Designing a minibinder against a response regulator receiver domain protein

The target is a response regulator receiver domain-containing protein from Pseudomonadota.

Target sequence: MNTEFDILHASILVVDDQLVNVQLLRQLLGETGYTRVSATMDPLEVAGLHAEHHYDLILLDLKMPGMDGFQVMQELKKNSRDNYLPVIVLTAEPGHKLRALETGAKDFISKPFDLVEVKTRIHNMLEVRLLYRKLENYSKLLEHALQQGSVETGEARQH

Starting binder sequence: MTLRELLEEFKRAAEKVIAALDKDMAIIARNGSDGSSAFYRNQAPFRRVVQRHLDRTERLLAALQ

A model of the two together, with the target as the first chain:
């Protein structure tokens, strides 16, 4: 299953147009032990960066100039294999929480950040994400095995 | 890895995903109504997909013995 090592090596993208928030989240994540943390202050890059790097979790600020976080979530949904890409929305505005969840965010974190809450939500989302990746891998193996036609009975005899 | 071993690993992983989702829903339900309903609706399609795969896996395991 997932080890703490697997979780801490998951790839995380921080998206926030405020440098102070990016620095705070990078510091928090680094001190917690996450080794693969990237950041961008430009929401227009997010879909392209994700297509290239295949992040396991995106921490996404909603209020950004140029392209807001709702628009970023819509761009991310264009991937047909993306049934479960965790996006945690960062918001200071209570009225945006409901809309963010309805738009597809998996969770939210209120600003100013509660450090225990941030760590817990990120860990839980990554645990689900990495388990889902294992499910996808096993599903591919099962489809391959069933296509061979040999696995419906014979290979099941191994201990 | 045999087919049976693959099916059993998939079953265990799917069960953990469902348990994690159900635990989060229970916590959110205790904390409020507005966010919890939208959060549940957003997660319900994903939970249904995982449950469907789990059901198929259990049927395949039963067919093997």
């Amino acid at each position: 299953m997932n080890t703490e090592f697997d979780i801490l090596h998951a790839s995380i993208l921080v998206v926030d147009d405020q440098l102070v928030n990016v620095q705070l989240l990078r510091q928090l994540l680094g001190e917690t032990g996450y080794t693969r943390v990237s950041a961008t202050m430009d929401p227009l890059e997010v879909a392209g960066l994700h297509a290239e790097h295949h992040y396991d979790l995106i921490l996404l600020d909603l209020k950004m100039p140029g392209m807001d976080g709702f628009q970023v979530m819509q761009e991310l949904k264009k991937n047909s294999r993306d049934n479960y890409l965790p996006v945690i929305v960062l918001t200071a505005e209570p009225g945006h929480k409901l809309r963010a969840l309805e738009t597809g965010a998996k969770d939210f974190i209120s600003k100013p950040f509660d450090l225990v809450e941030v760590k817990t939500r990120i860990h839980n989302m990554l645990e689900v994400r990495l388990l889902y990746r294992k499910l996808e891998n096993y599903s591919k193996l099962l489809e391959h095995a069933l296509q061979q036609g040999s696995v419906e009975t014979g290979e099941a005899r191994q201990h | 890895m045999t087919l049976r071993e693959l099916l059993e690993e998939f079953k265990r992983a799917a069960e953990k995903v469902i348990a994690a989702l159900d635990k989060d829903m229970a916590i959110i339900a205790r904390n409020g109504s507005d966010g919890s309903s939208a959060f549940y609706r957003n997660q319900a399609p994903f939970r249904r997909v995982v449950q469907r795969h789990l059901d198929r896996t259990e049927r395949l395991l039963a067919a093997l013995q």

All structures and binding outcomes here are computed predictions, with no affinity measurements behind them.

Trial 1 makes three substitutions in the binder, L7Y, E9D and D34K, and the predicted effect is negative. Beforehand, binder L7 rests on target L142, E9 lies against target Y138, and loop residue D34 grazes target L98. The variant cannot be placed reliably, so its contacts cannot tell us which change is responsible. The starting sequence remains the working design.

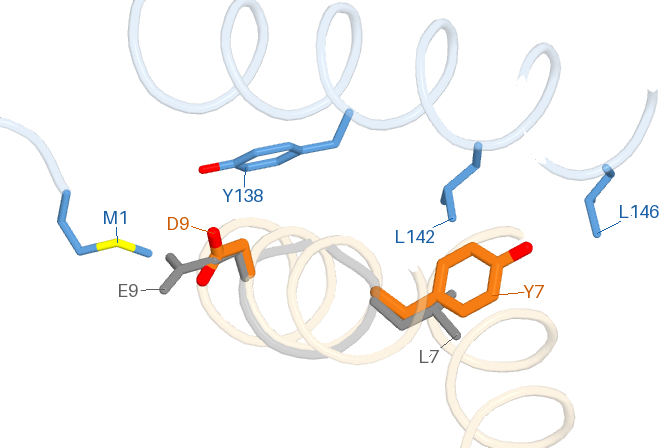
L7Y and E9D are laid onto the earlier pose, with old side chains gray, new ones orange, and target M1, Y138, L142 and L146 blue. These views use one predicted model apiece and draw its polar contacts as dashes; only those that persist from model to model count as bonds in the text.

Trial 2 makes N42Y in the binder's second helix. Predicted binding is about the same. The asparagine meets target G104 and hydrogen bonds to the backbone of A105, whereas the tyrosine lies on target L98 and L101. The pose shifts and binder F39 loses target L101, so the new hydrophobic contact may merely replace what is given up. N42 stays.

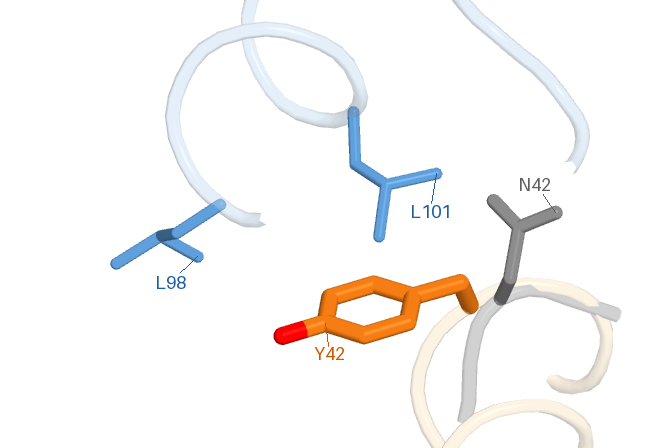
N42Y is shown near target L98 and L101, with the old binder laid onto the new pose.

Trial 3, R12L in the first helix, has a neutral predicted effect. The arginine has no lasting contact with the target, which may explain the indifference, although the variant's pose is too uncertain to say what leucine does. It is not kept.

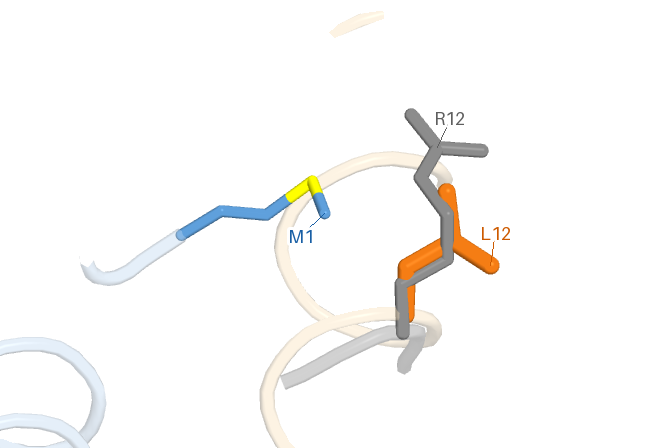
R12L is shown with target M1.

Trial 4 makes D24I in the first helix, and the design is predicted to bind about as well as before. The aspartate only brushes target N124 and M125. Isoleucine settles against both, and binder Q43 gains a hydrogen bond to target Y84. These added contacts bring no evident benefit, and the substitution is set aside.

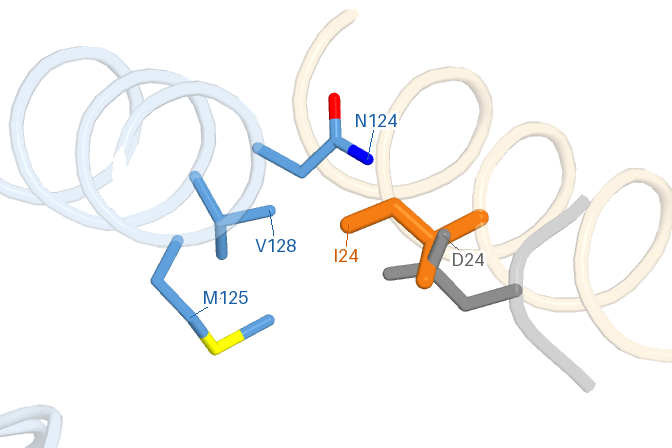
D24I appears with target N124, M125 and V128.

Trial 5 introduces L6F in the first helix. The variant is predicted to bind worse. Leucine fits against target Y138 and L141, while the phenylalanine variant has no dependable pose. A rigid ring may be too bulky here, though no contacts confirm this. The working design keeps L6.

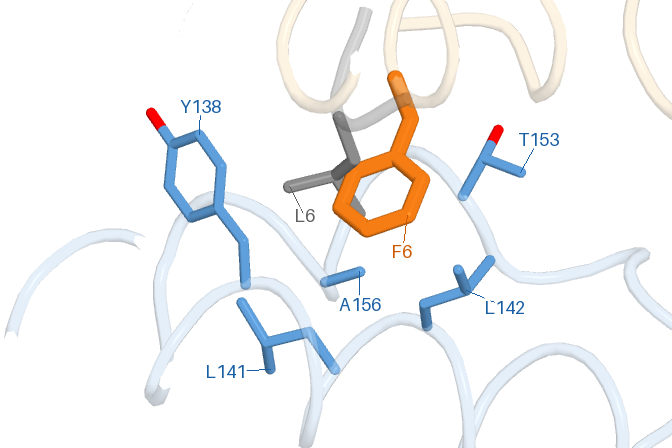
L6F is drawn with target Y138, L141, L142, T153 and A156.

With K16Q in trial 6, the modelled interface improves. On the first helix, the lysine scarcely reaches target L131, whereas glutamine lies against it. An uncharged side chain is plausibly easier to seat beside a hydrophobic leucine. K16Q enters the working design.

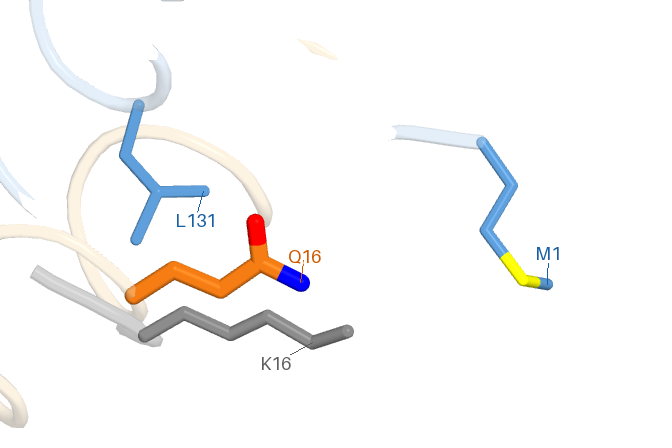
K16Q is shown with target M1 and L131.

Trial 7 makes D24Q, and the predicted effect is positive. A glancing contact with target M125 becomes a firm one. Binder Q16 also reaches target M1, and binder N42 gains a hydrogen bond to the backbone of target L101. Isoleucine likewise removed the charge and met M125 without benefit, so glutamine's length or polar amide may matter, although isoleucine was tried before K16Q was present. D24Q is carried forward.

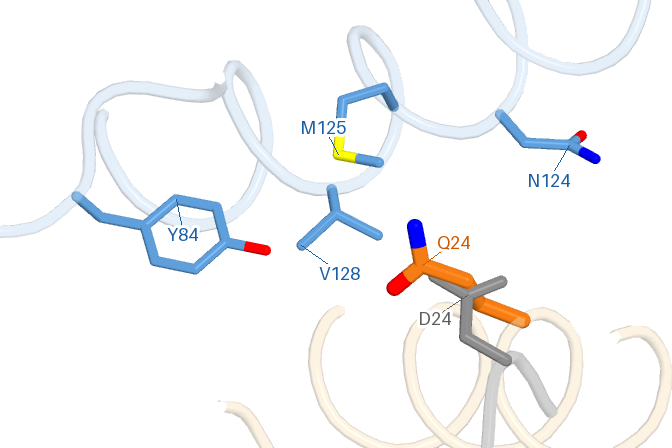
D24Q appears among target Y84, N124, M125 and V128.

Trial 8 makes F10I in the first helix. The design is predicted to bind far better. Phenylalanine touches target L135, Y138, S139 and L142, and isoleucine retains only Y138 and L142. Binder A13 also loses target Y138, and binder V17 loses target L135. These losses do not explain so large a gain; perhaps the smaller side chain lets the helices sit together with less strain. F10I joins the working design.

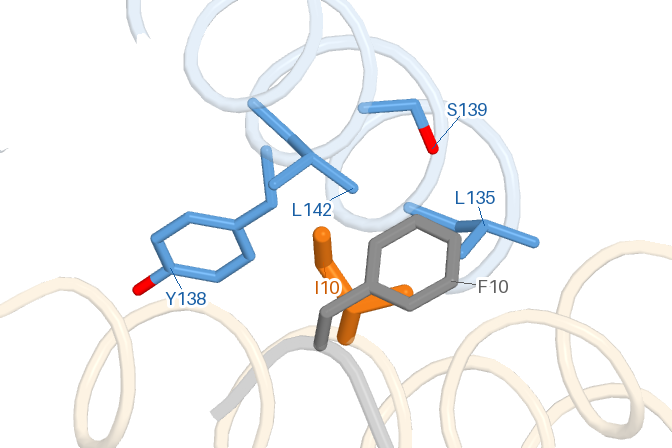
F10I is drawn with target L135, Y138, S139 and L142.

Trial 9, L21M in the first helix, leaves predicted binding essentially unchanged. Leucine contacts target V128, and the longer, flexible methionine extends to target Y84 and Y132 as well. Binder Q24 gains target V128, and binder Q43 touches and hydrogen bonds to target Y84, but binder N42 loses its bond to the backbone of target A105. The gains and the loss may cancel, and L21 stays.

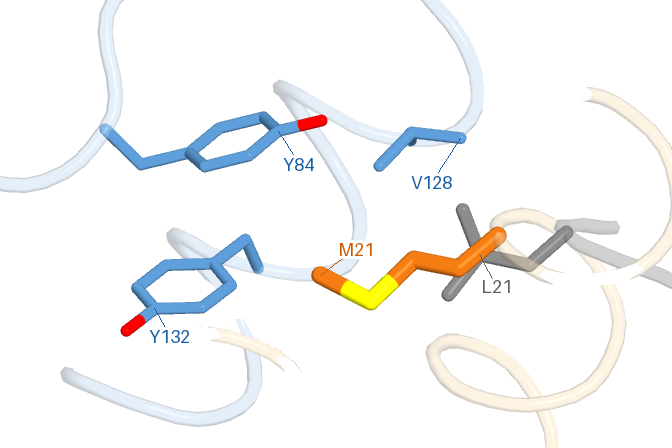
L21M is shown with target Y84, V128 and Y132.

Trial 10 puts A38P in the second helix, with a neutral predicted effect. Either residue sits against target L101. Binder F39 gains target D107, while binder R41 loses its salt bridge to target E102 and binder V50 leaves target L135. Proline is probably tolerated because it falls near the start of the helix, where its missing backbone NH costs little. It is not adopted.

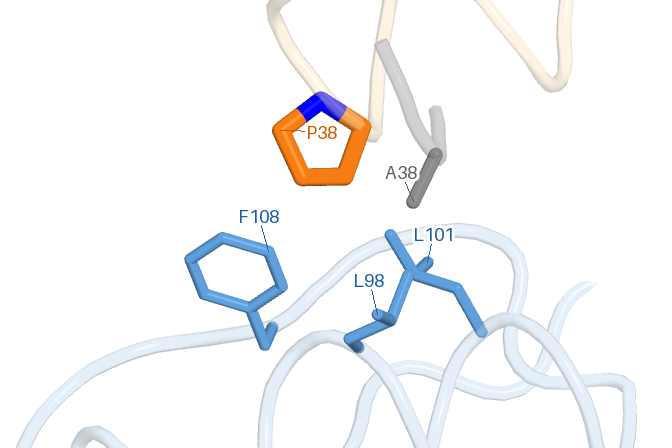
A38P appears with target L98, L101 and F108.

Trial 11 combines E9Y, A20I and D34F, and the modelled interface deteriorates. Each larger side chain makes more contact: Y9 adds target M1 to Y138, I20 presses on target E127 and V128 where alanine only skimmed the surface, and F34 rests on target L98. Binder F46 gains target V128, and binder H53 bonds to target S139. However, binder A14, V17 and L21 lose target L135, Y132 and V128, respectively. The added bulk may lift the first helix from this hydrophobic surface, but no single substitution can be blamed. All are discarded.

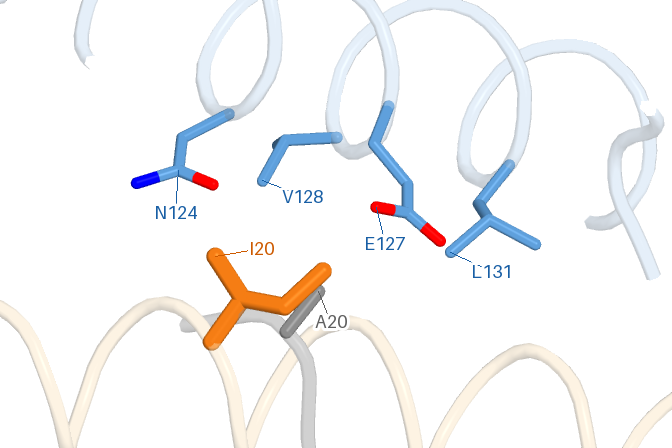
A20I is drawn with target N124, E127, V128 and L131.

Trial 12 brings together A13T, L21N and N42D. This variant is predicted to bind better. Threonine keeps alanine's contact with target L135 and adds K134, while asparagine stays on target V128 as leucine did. Aspartate gives up the backbone bond to target A105 and only grazes G104 and K106. Elsewhere, binder I28 gains target D107, binder F46 gains target V128, and binder H53 hydrogen bonds to target S139, while binder V17 and R41 lose target Y132 and E102, respectively. The benefit may come from this broad readjustment and cannot be assigned to one substitution. All three are carried forward.

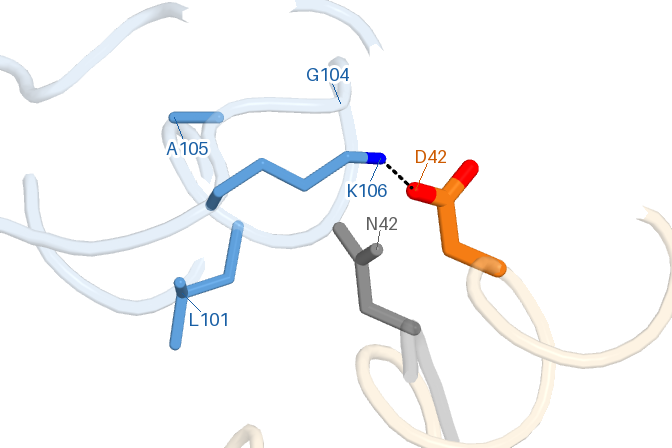
N42D is shown with target L101, G104, A105 and K106.

Trial 13 makes L6I, and predicted binding holds steady. Isoleucine keeps target L141 and L142 but loses Y138. Binder M1 takes up contact with that tyrosine and binder I10 reaches target L135, which may compensate. The working design retains leucine.

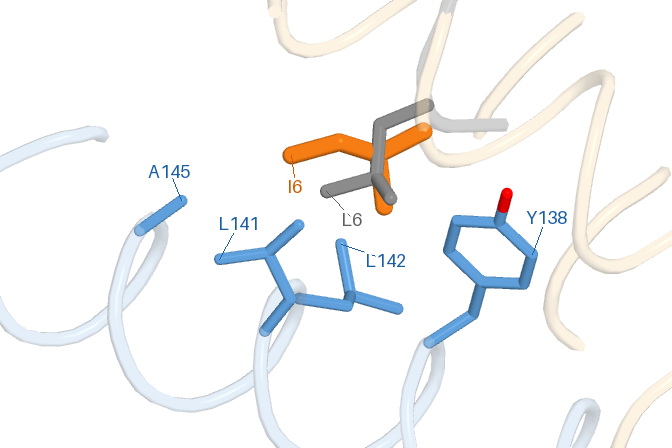
L6I appears with target Y138, L141, L142 and A145.

Trial 14 pairs V17F with D42E, and the modelled interface improves. Where valine touches only target L131, phenylalanine spans target V128, L131 and Y132, a hydrophobic patch suited to a broad ring. Glutamate, a carbon longer than aspartate, forms a salt bridge with target K77 and lies against G104. Binder N21 gains a hydrogen bond to target K106, and binder I10 and T13 add target L135 and L131, respectively. Binder A20 and F46 lose target V128, and F46 also leaves target Y132. Either substitution could account for the gain, and both enter the working design.

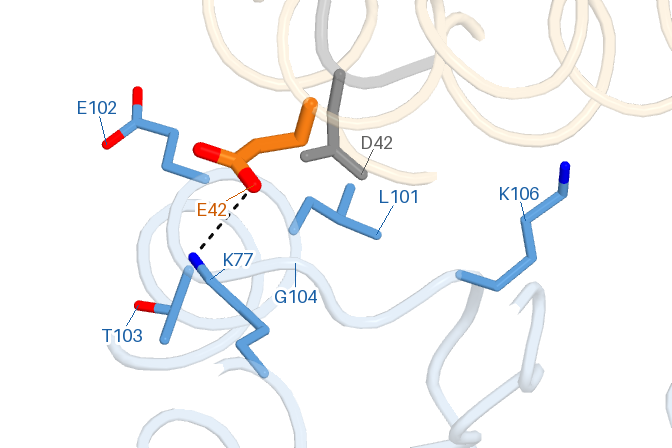
D42E is drawn with target K77, L101, E102, T103, G104 and K106.

Trial 15 combines L6I and A38P. The predicted effect is negative. Isoleucine again yields target Y138 to binder M1, and proline adds target L98 and L101 to alanine's contact with E102. Although binder Q43 gains target Y84, binder A14 loses target L135, binder I28 loses target L101, and binder N21 no longer bonds to target K106. Each substitution was neutral alone in an earlier design, so either their pairing or the changed background may be responsible. Neither is kept.

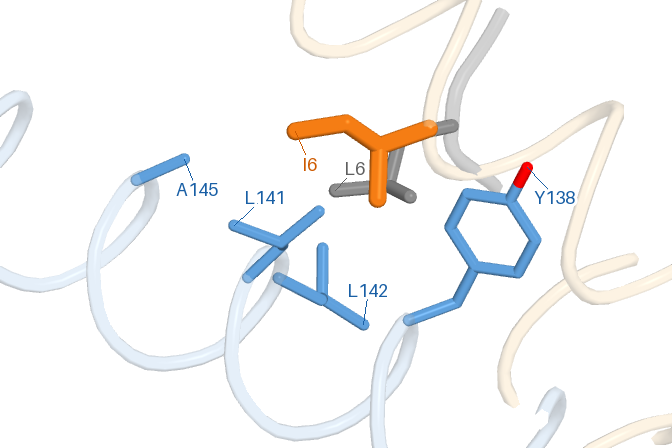
L6I is shown beside target Y138, L141, L142 and A145.

Trial 16 makes F46L in the second helix, and the variant is predicted to bind worse. Leucine keeps phenylalanine's contact with target Y84 and adds Y132. The losses lie elsewhere: binder N21, I28 and E42 part from target K106, L101 and K77, respectively. The ring may help hold the binder in a position that supports those interactions. F46 stays.

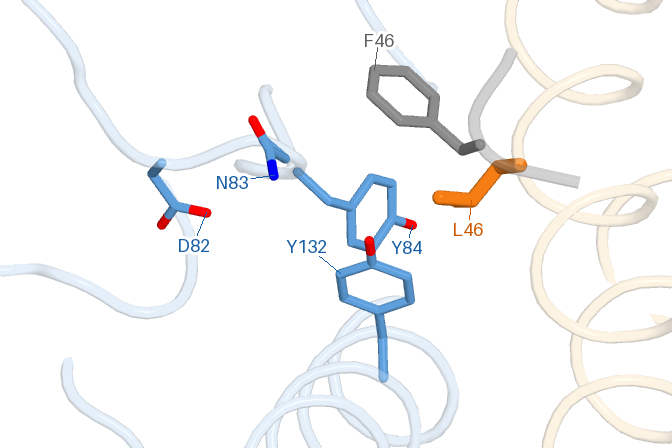
F46L appears with target D82, N83, Y84 and Y132.

With H53K on the second helix in trial 17, the modelled interface deteriorates. Both side chains touch target L135 and hydrogen bond to S139, so local contacts do not explain the difference. Binder Q43 and F46 gain target Y84 and N83, respectively, but binder N21, I28 and F39 lose their respective contacts with target K106, D107 and L101. This suggests a less favorable seating of the binder, and H53 is retained.

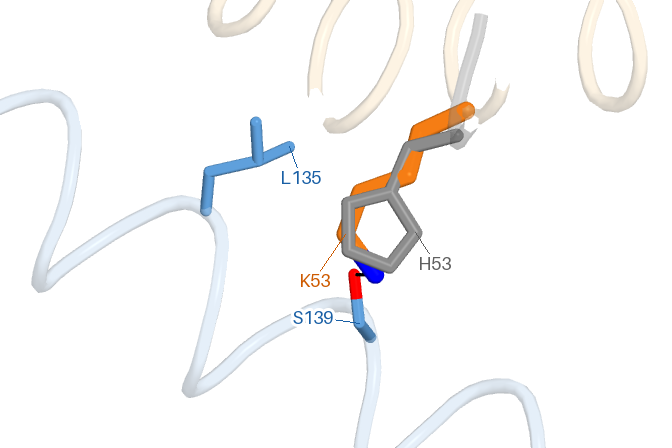
H53K is drawn with target L135 and S139.

The best design overall is the working design from trial 14, carrying F10I, A13T, K16Q, V17F, L21N, D24Q and N42E relative to the start. It is predicted to bind far better than the starting binder, and its interface is modelled with confidence.

Final binder sequence: MTLRELLEEIKRTAEQFIAANDKQMAIIARNGSDGSSAFYREQAPFRRVVQRHLDRTERLLAALQ

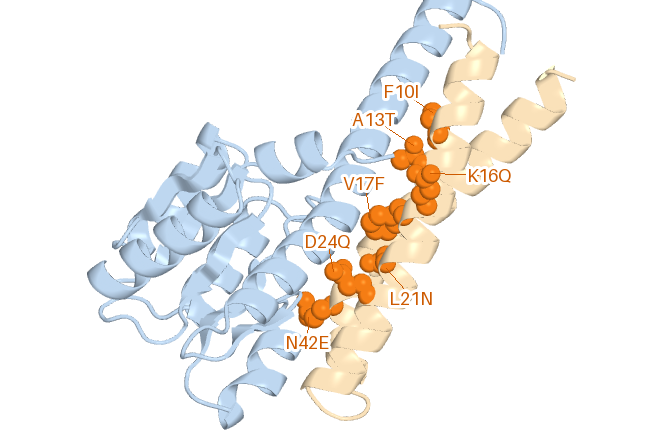
The final complex shows the target in pale blue, the binder in pale orange, and the side chains that differ from the start as orange spheres.

Against this target, the predictions favor a first helix fitted closely to the hydrophobic surface running from target V128 to L146. Binder positions 6 and 10 suit aliphatic side chains, with isoleucine at 10 giving the largest predicted gain from a single substitution. Uncharged glutamine suits binder position 16, beside target L131, and position 24, where it ends up touching target M125 and bonding to the backbone of N124. Binder T13, F17 on the target V128, L131 and Y132 patch, and N21 bonded to target K106 are also favored, though only as parts of combined changes.

On the binder's second helix, the predictions favor phenylalanine at 46 against target Y84, histidine at 53 by target L135 and S139, and, in company with F17, glutamate at 42 reaching target K77. They disfavor phenylalanine at binder position 6 or 10, leucine at 46, lysine at 53, and the combinations tried at 7, 9 and 34, at 9, 20 and 34, and at 6 and 38. More contact at one side chain is a poor guide by itself, since several variants that add it are predicted to bind worse while losing contacts elsewhere.